Side-chain swaps in a minibinder for Mgm101

The binder covers a surface of strands and loops on Mgm101, the mitochondrial genome maintenance protein of Schizosaccharomyces pombe. Positively charged side chains lie there alongside aromatic rings and prolines.

Target sequence: SSFSVIPKNGLLSPKITQRFYQNSSIQYQKDKNIYEPKENLEEKELSEGFLDESRLEIPEAGHNWEKSFFGLSSQPFSKEICDLLTAPLEVDDIEIKPDGILYLPEIKYRRILNKAFGPGGWGLAPRGNTNVTSKSVSREYALVCHGRLVSVARGEQTYFDPEGIATASEGCKSNALMRCCKDLGVASELWDPRYIRVFKRENCVEVFVENVLTKKRRKLWRRKEDKFSYPYKEV

The starting binder has 71 residues and three helices: MTLEEALSAIDDEFYEFATSSGGGLSPLTEEALLDFLAKVFRKYLAKEDISDEDRAKLKAIYNELLAHMAQ

The two are predicted to dock like this:
């Protein structure tokens, strides 16, 4: 995130992308037929082309996600949605922090959720109050997808001074979203020690840099194609 | 405090800023970086025990960093 990267590796096949793209719009119709296992429900659906509301398990208007567990672990999402959520990450989308931690930028998480659930098909609801310490902002958030609770996580973001608390609150929400996405399997390879070791060996370097102003040296990680900016010089 | 000490402290704060952004999950935006640099340099420029000469050098370094980021 500190430096520009030119992407070079790891393309998903057009066939996989097209398949997911074509199937995403149908999913909204099926979700509630399982609740009514009677033959009449299936006949009514075939003959009329819509579902009556008495057969749907959706929350009431004004549902309070702050304390609800509605839909948690009720059943898996469709194969199409699951495949989109767990699709292998593109090598060029993965970043490395100076301390060697791999991450997927937050926007990429949102793109995956939008592709899997559709824009407006998922949301992040706060659960409880914002906690502010002298150094950080934290808050619990619930990820809700297609009307069901998926995950709860506490997001956290550091800040420098009190004027930065509002900005840190946005970072806190972003942090919580990414943590919740782990329960959906999104970017799960970034928590796999073997994947991490291979990725770092193949795509990253740890180098000594010198701050030319202080002559202080550090070992910092970067992708092989990236460069550090002034005042750092590789030694 | 000497210029060297101030710059070393700023370097340490930047490292913590760059690595503490939510375990690789928080975005590091240009706006956040510019805000951080402005505030950390202001903190050290305001110290009473830095000489006027060193304060001027520190200010010049800040402006040089901003110039690099504008590219």
């Amino acid at each position: 995130s500190s430096f520009s990267v030119i992407p070079k590796n790891g393309l998903l096949s057009p066939k996989i992308t097209q398949r997911f793209y074509q199937n995403s719009s149908i999913q909204y119709q099926k979700d509630k037929n399982i609740y009514e296992p009677k033959e009449n429900l299936e006949e009514k659906e075939l003959s009329e082309g819509f579902l009556d509301e008495s057969r749907l398990e959706i929350p009431e208007a004004g549902h309070n996600w702050e304390k609800s567990f509605f839909g948690l672990s009720s059943q898996p999402f469709s194969k199409e949605i699951c495949d989109l959520l767990t699709a292998p990450l593109e090598v060029d989308d993965i970043e490395i922090k100076p301390d060697g931690i791999l991450y997927l930028p937050e926007i990429k998480y949102r793109r995956i959720l939008n592709k899997a659930f559709g824009p407006g098909g998922w949301g992040l609801a706060p659960r409880g109050n914002t906690n502010v310490t002298s150094k950080s902002v934290s808050r619990e958030y619930a990820l809700v997808c297609h009307g069901r609770l998926v995950s709860v996580a506490r997001g956290e973001q550091t800040y420098f001074d009190p004027e930065g608390i509002a900005t840190a609150s946005e970072g806190c929400k972003s942090n919580a979203l990414m943590r919740c996405c782990k329960d959906l399997g999104v970017a799960s390879e970034l928590w796999d020690p073997r994947y991490i070791r291979v990725f770092k060996r193949e795509n990253c370097v740890e180098v000594f840099v010198e701050n030319v102003l202080t002559k202080k040296r550090r070992k910092l990680w970067r992708r092989k194609e990236d460069k550090f900016s002034y005042p750092y010089k590789e030694v | 405090m000497t210029l060297e000490e101030a710059l070393s402290a700023i370097d340490d704060e930047f490292y913590e800023f760059a690595t503490s952004s939510g375990g690789g999950l928080s975005p590091l935006t240009e706006e956040a970086l510019l805000d951080f640099l402005a505030k950390v340099f202001r903190k050290y420029l305001a110290k009473e025990d830095i000489s006027d000469e060193d304060r001027a050098k520190l200010k010049a370094i800040y402006n040089e960093l901003l110039a690099h980021m504008a590219q």

All structures and binding effects described here are computational estimates that only experiments could confirm.

At the start, helix 1 of the binder uses D11 and D12 to form salt bridges with a basic patch, the target's K216 and R218. Helix 2 rests against the target's F160, and helix 3 against its L213, Y230 and P231. A glycine-rich loop joins the first two helices. Each design below is made from the best design so far and compared with it.

What happens with F14Y in helix 1 and H68Y in helix 3? Computed binding goes down, so neither swap is kept. Y14 sits closer against the target's Y232 than the phenylalanine does, and Y68 touches its S229 as well as Y230. However, the binder shifts, and its I61 leaves the target's L213. This pair alone cannot show which swap is responsible.

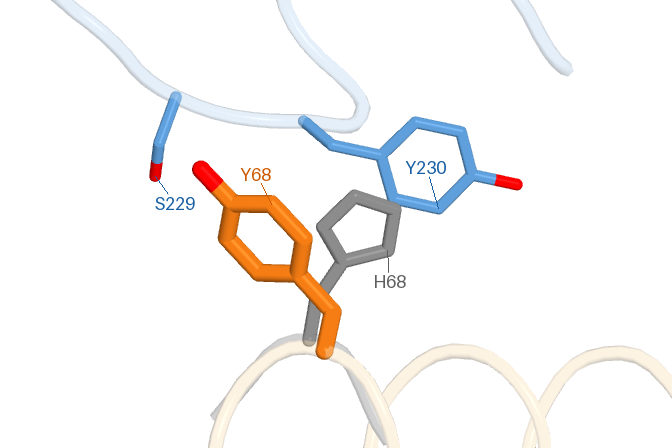
H68Y beside the target's S229 and Y230, with the old side chain gray, the new one orange and target residues blue. Each close-up shows one of several predicted models, with close polar atoms joined by dashes; the text counts only contacts that most of the models share.

How does the binder fare with L7A in helix 1 and E64T in helix 3? The pair is predicted to destabilize the complex, and the starting design stays. Alanine still touches the target's T214, but threonine lacks the glutamate's hydrogen bond to the target's Y230. The binder also shifts, taking its L65 off that ring. Weaker anchoring by the two shorter side chains may be the cause.

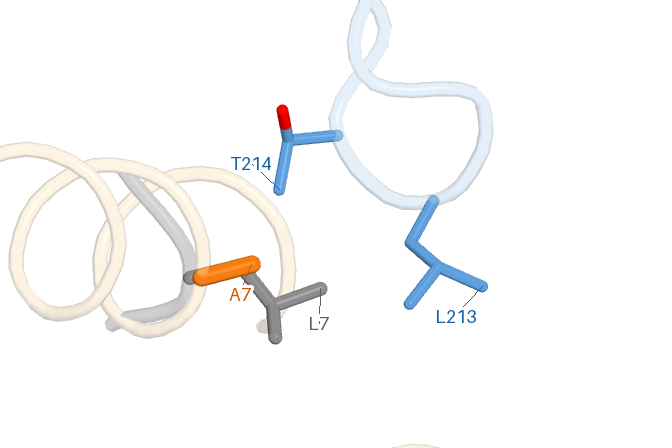
L7A beside the target's L213 and T214.

What about T19N at the end of helix 1, with S21P in the loop? Computed binding goes up, making this the best design so far. Asparagine keeps the threonine's packing against the target's P98 and D99 and adds a hydrogen bond to the D99 backbone. Proline, like serine, only grazes the target, though it may stiffen the loop. Either swap could supply the gain.

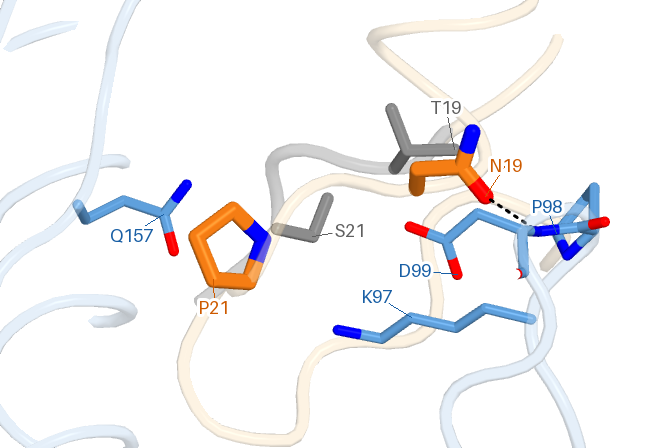
T19N and S21P near the target's K97, P98, D99 and Q157.

Does the loop suit S20W? The swap lowers computed binding and is dropped. A backbone hydrogen bond to the target's K97 gives way to a hydrogen bond with its Q157 and packing on Q157 and F160. Meanwhile the binder's K39 and K43 lose their packing on F160, suggesting that the bulky tryptophan competes with helix 2 for that ring.

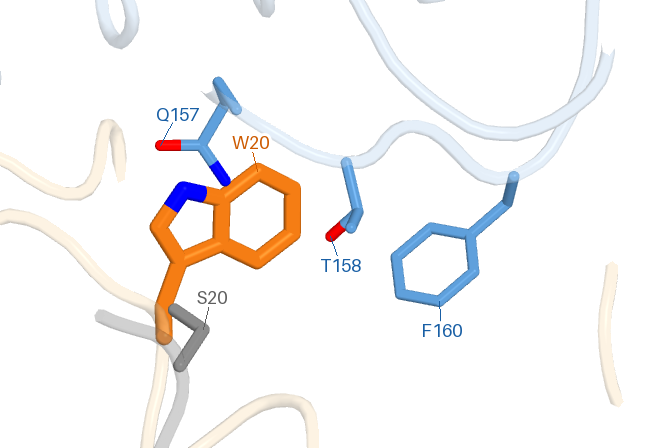
S20W with the target's Q157, T158 and F160.

What does F14Y do alone? Computed binding probably goes down, and the binder keeps F14. Both rings lie against the target's Y232. The added hydroxyl may be a poor match for a nonpolar contact, but the contacts give no clear explanation.

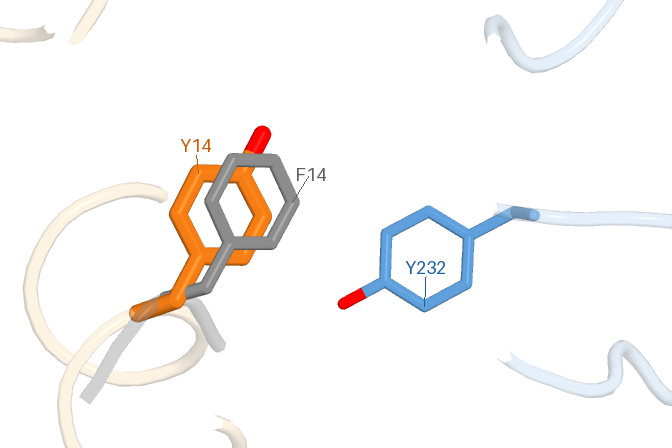
F14Y next to the target's Y232.

How does A18H, late in helix 1, affect the complex? It is predicted to destabilize it, so alanine stays. Either side chain packs against the target's P98. Histidine brings bulk and polar nitrogens without making a hydrogen bond to the target, which may account for the cost.

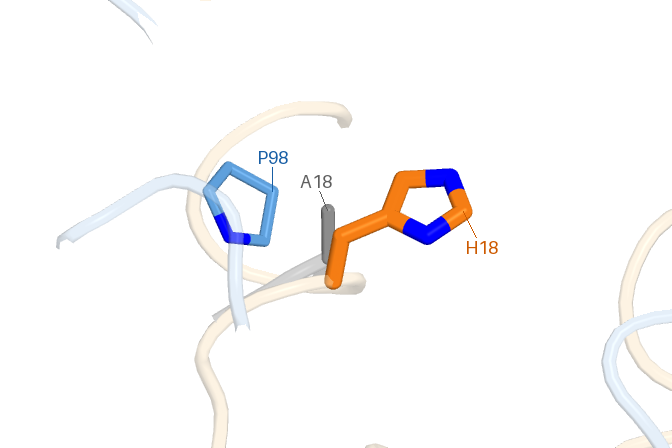
A18H next to the target's P98.

What follows from combining S26N in the loop with H68Y? Computed binding rises by a large margin, and both swaps carry forward. Serine 26 has no lasting contact, whereas asparagine just reaches the target's E106. Y68 takes over the histidine's packing on the target's Y230 with a larger ring. Elsewhere, the binder's F14 and F41 gain packing on the target's P231 and L213, respectively. H68Y also appears in the earlier, unfavorable pair with F14Y, so it cannot be credited alone.

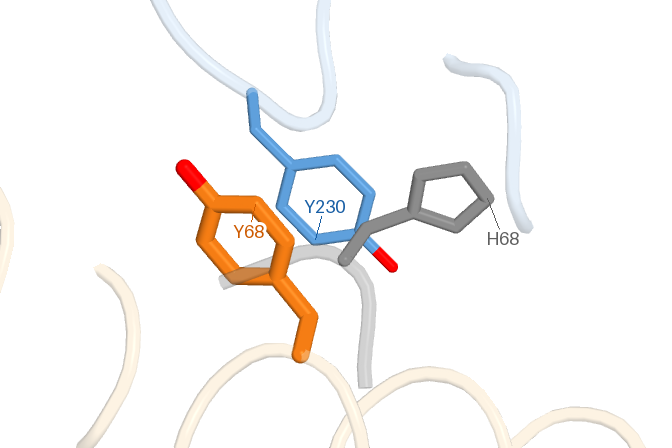
H68Y beside the target's Y230, with the old binder laid onto the new pose.

Does A32E in helix 2 make a difference? It is predicted to stabilize the complex and joins the best design so far. Neither alanine nor glutamate stays in contact with the target, so the effect is presumably indirect. The binder's loop does engage more closely: L25 makes a backbone-to-backbone hydrogen bond with the target's E106, N26 hydrogen-bonds to the same residue, and P27 meets the target's E95.

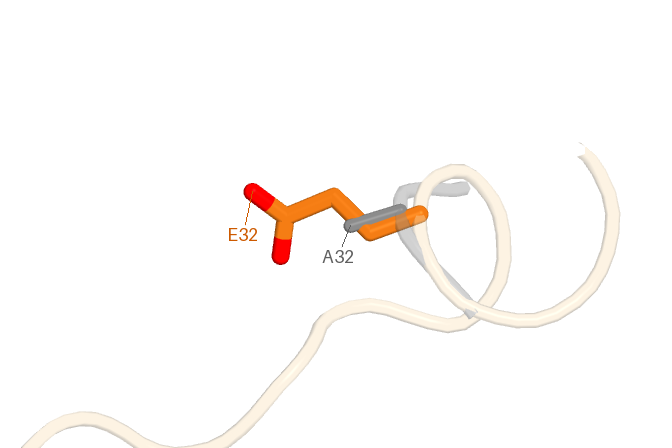
A32E, with no target residue close enough to be drawn.

What comes of S8D and N19S, both in helix 1? Computed binding is about the same, and neither is kept. Aspartate might seem a natural partner for the target's K216, yet it hardly reaches the lysine, to which serine forms a hydrogen bond. At binder position 19, serine gives up packing on the target's P98 but preserves the hydrogen bond to its D99 backbone, perhaps the more important contact.

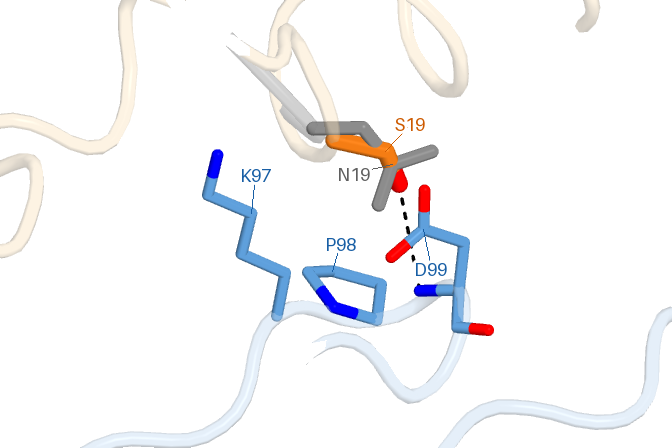
N19S with the target's K97, P98 and D99.

Suppose A18M in helix 1 is paired with L25G in the loop: what changes? Predicted stability holds level, leaving the best design so far in place. Methionine packs against the target's P98 and Y232, where alanine now only brushes P98. Glycine loses the leucine's packing on the target's S174 and M178 but retains the backbone hydrogen bond to its E106. A gain and a loss could cancel, or both could be small.

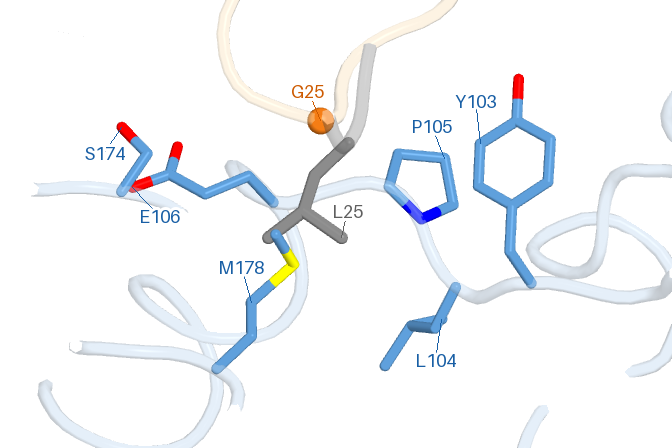
L25G near the target's Y103, L104, P105, E106, S174 and M178.

And if L25G comes with S8D? Again computed binding hardly moves, and the swaps are set aside. The binder loses the serine's hydrogen bond to the target's K216, along with the leucine's packing, while G25 still bonds to the backbone of the target's E106. Together, the two glycine designs suggest that position 25 contributes more through its backbone than its side chain.

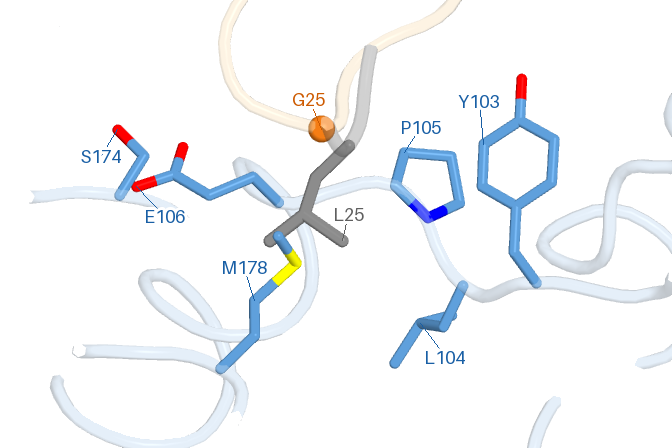
L25G in this pairing, with the target's Y103 to E106, S174 and M178.

How do A18W in helix 1 and S20M in the loop perform together? They are predicted to destabilize the complex slightly and are not kept. Both original residues make only glancing contact. Tryptophan spreads over the target's P98, L220, F228 and Y232, and the methionine's backbone bonds to its K97. However, the binder's L25 and N26 lose their hydrogen bonds to the target's E106, which may outweigh the added packing.

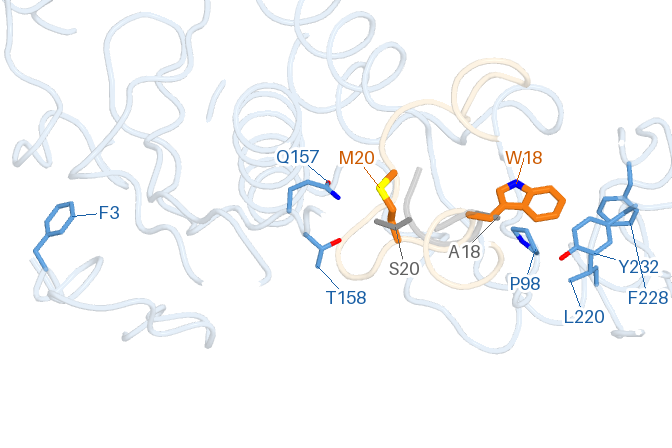
A18W and S20M among the target's F3, P98, Q157, T158, L220, F228 and Y232.

What is the effect of Y15E in helix 1? Computed binding is essentially unchanged, and tyrosine stays. Its ring lies against the target's R218 and L220, while glutamate keeps the R218 contact and hydrogen-bonds to the target's Y232. A polar contact may thus make up for lost packing, although no salt bridge forms between the new acid and the arginine.

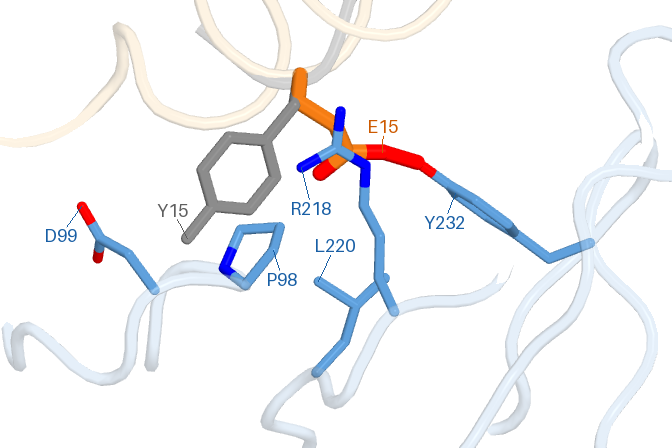
Y15E with the target's P98, D99, R218, L220 and Y232.

Does V40L in helix 2 alter the picture? The complex is predicted to be about as stable as before, so valine remains. Both nonpolar side chains rest on the target's F160, which seems to accept either size. The neighboring binder residue K39 loses its contacts with the target's F160 and D161 at no evident net cost.

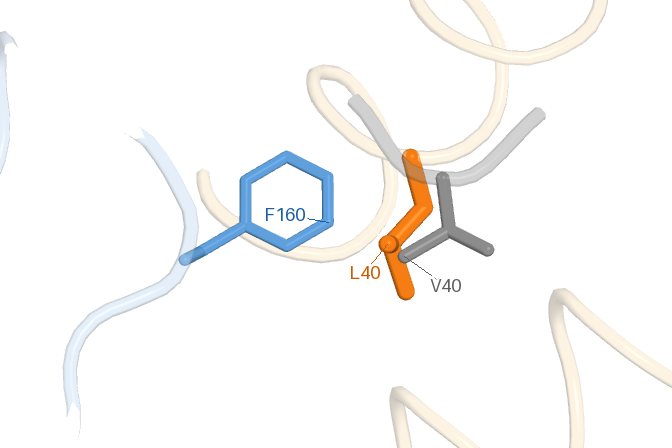
V40L against the target's F160.

What happens when helix 2 takes L34Q and F36M? Computed binding falls, and both are dropped. Leucine packs against the target's Y230, which the polar glutamine scarcely touches. Methionine still meets the target's F160, but without a ring of its own. The binder's P27 also leaves the target's E95 and P105. Poorer nonpolar packing is a plausible cause, though the two swaps cannot be separated.

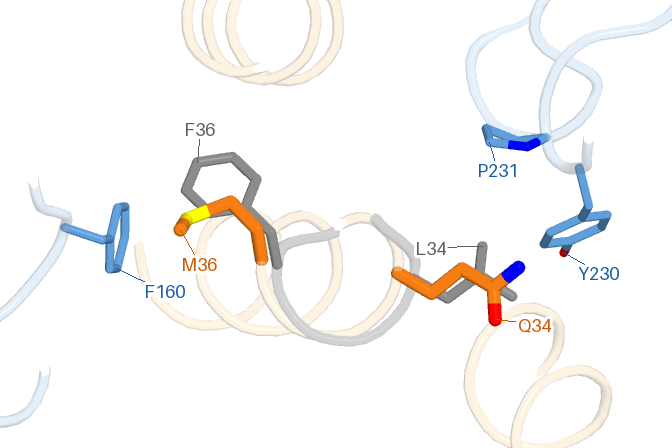
L34Q and F36M with the target's F160, Y230 and P231.

How does the loop respond to G24L? There is little change in computed binding, and glycine is retained. Where glycine only skims the target's K97, leucine packs against its T167, E170 and G171. The binder's L25 and N26 let go of the target's E106, so the loop appears to trade one hold for another.

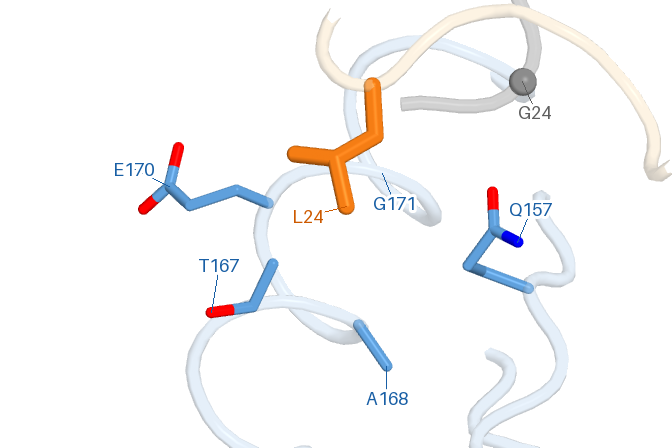
G24L near the target's Q157, T167, A168, E170 and G171, with the old binder laid onto the new pose.

What does N26F do in the same loop? It is predicted to destabilize the complex, so asparagine stays. Phenylalanine packs against the target's Y103 and M178, but the asparagine's hydrogen bonds to the side chain and backbone of the target's E106 disappear, as does the backbone bond from the binder's L25. The new packing apparently does not repay that loss.

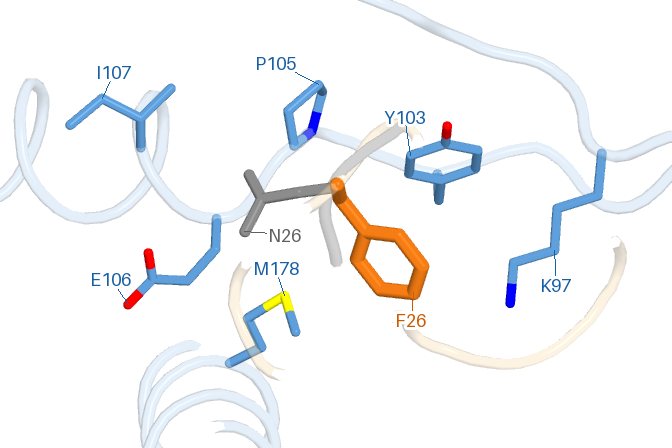
N26F among the target's K97, Y103, P105, E106, I107 and M178.

The best design overall carries T19N, S21P, S26N, A32E and H68Y. Its computed binding is far above that of the start, and its interface is predicted with confidence.

Its sequence: MTLEEALSAIDDEFYEFANSPGGGLNPLTEEELLDFLAKVFRKYLAKEDISDEDRAKLKAIYNELLAYMAQ

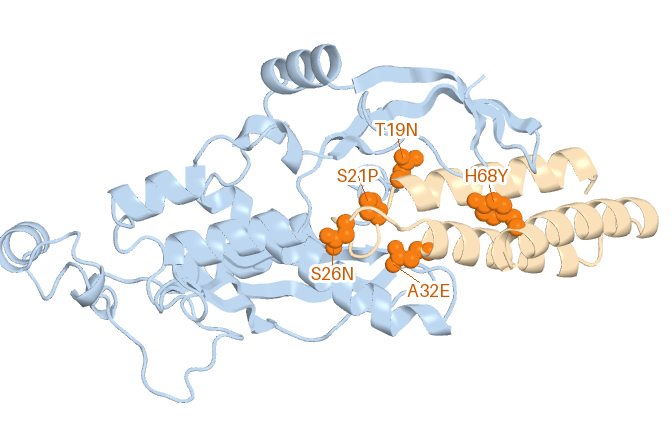
The whole final complex, with the target pale blue, the binder pale orange and the side chains that differ from the start as orange spheres.

The predictions favor a binder that combines polar anchors with nonpolar packing. In the modelled complex, the acidic D11 and D12 face the target's K216 and R218, though neither acid is varied here. Binder position 19 appears to want a small polar side chain that can bond to the backbone of the target's D99. Asparagine at 26 and the backbone at 25 hold the target's E106. Proline at 21 belongs to a favored pair, and glutamate at 32 helps without a steady contact.

For packing, the predictions favor keeping the binder's F14 against the target's P231 and Y232, L34 and Y68 against its Y230, and F36 with valine or leucine at 40 against its F160. The binder's nonpolar F41, I61 and L65 gather around the target's L213. Binder positions 8, 15, 24 and 25 tolerate the swaps tried.

The predictions argue against histidine at binder position 18, tryptophan at 20, phenylalanine at 26 and probably tyrosine at 14. They also disfavor L7A with E64T, and L34Q with F36M. On this surface, the contacts a larger side chain gains need to be weighed against those it displaces elsewhere.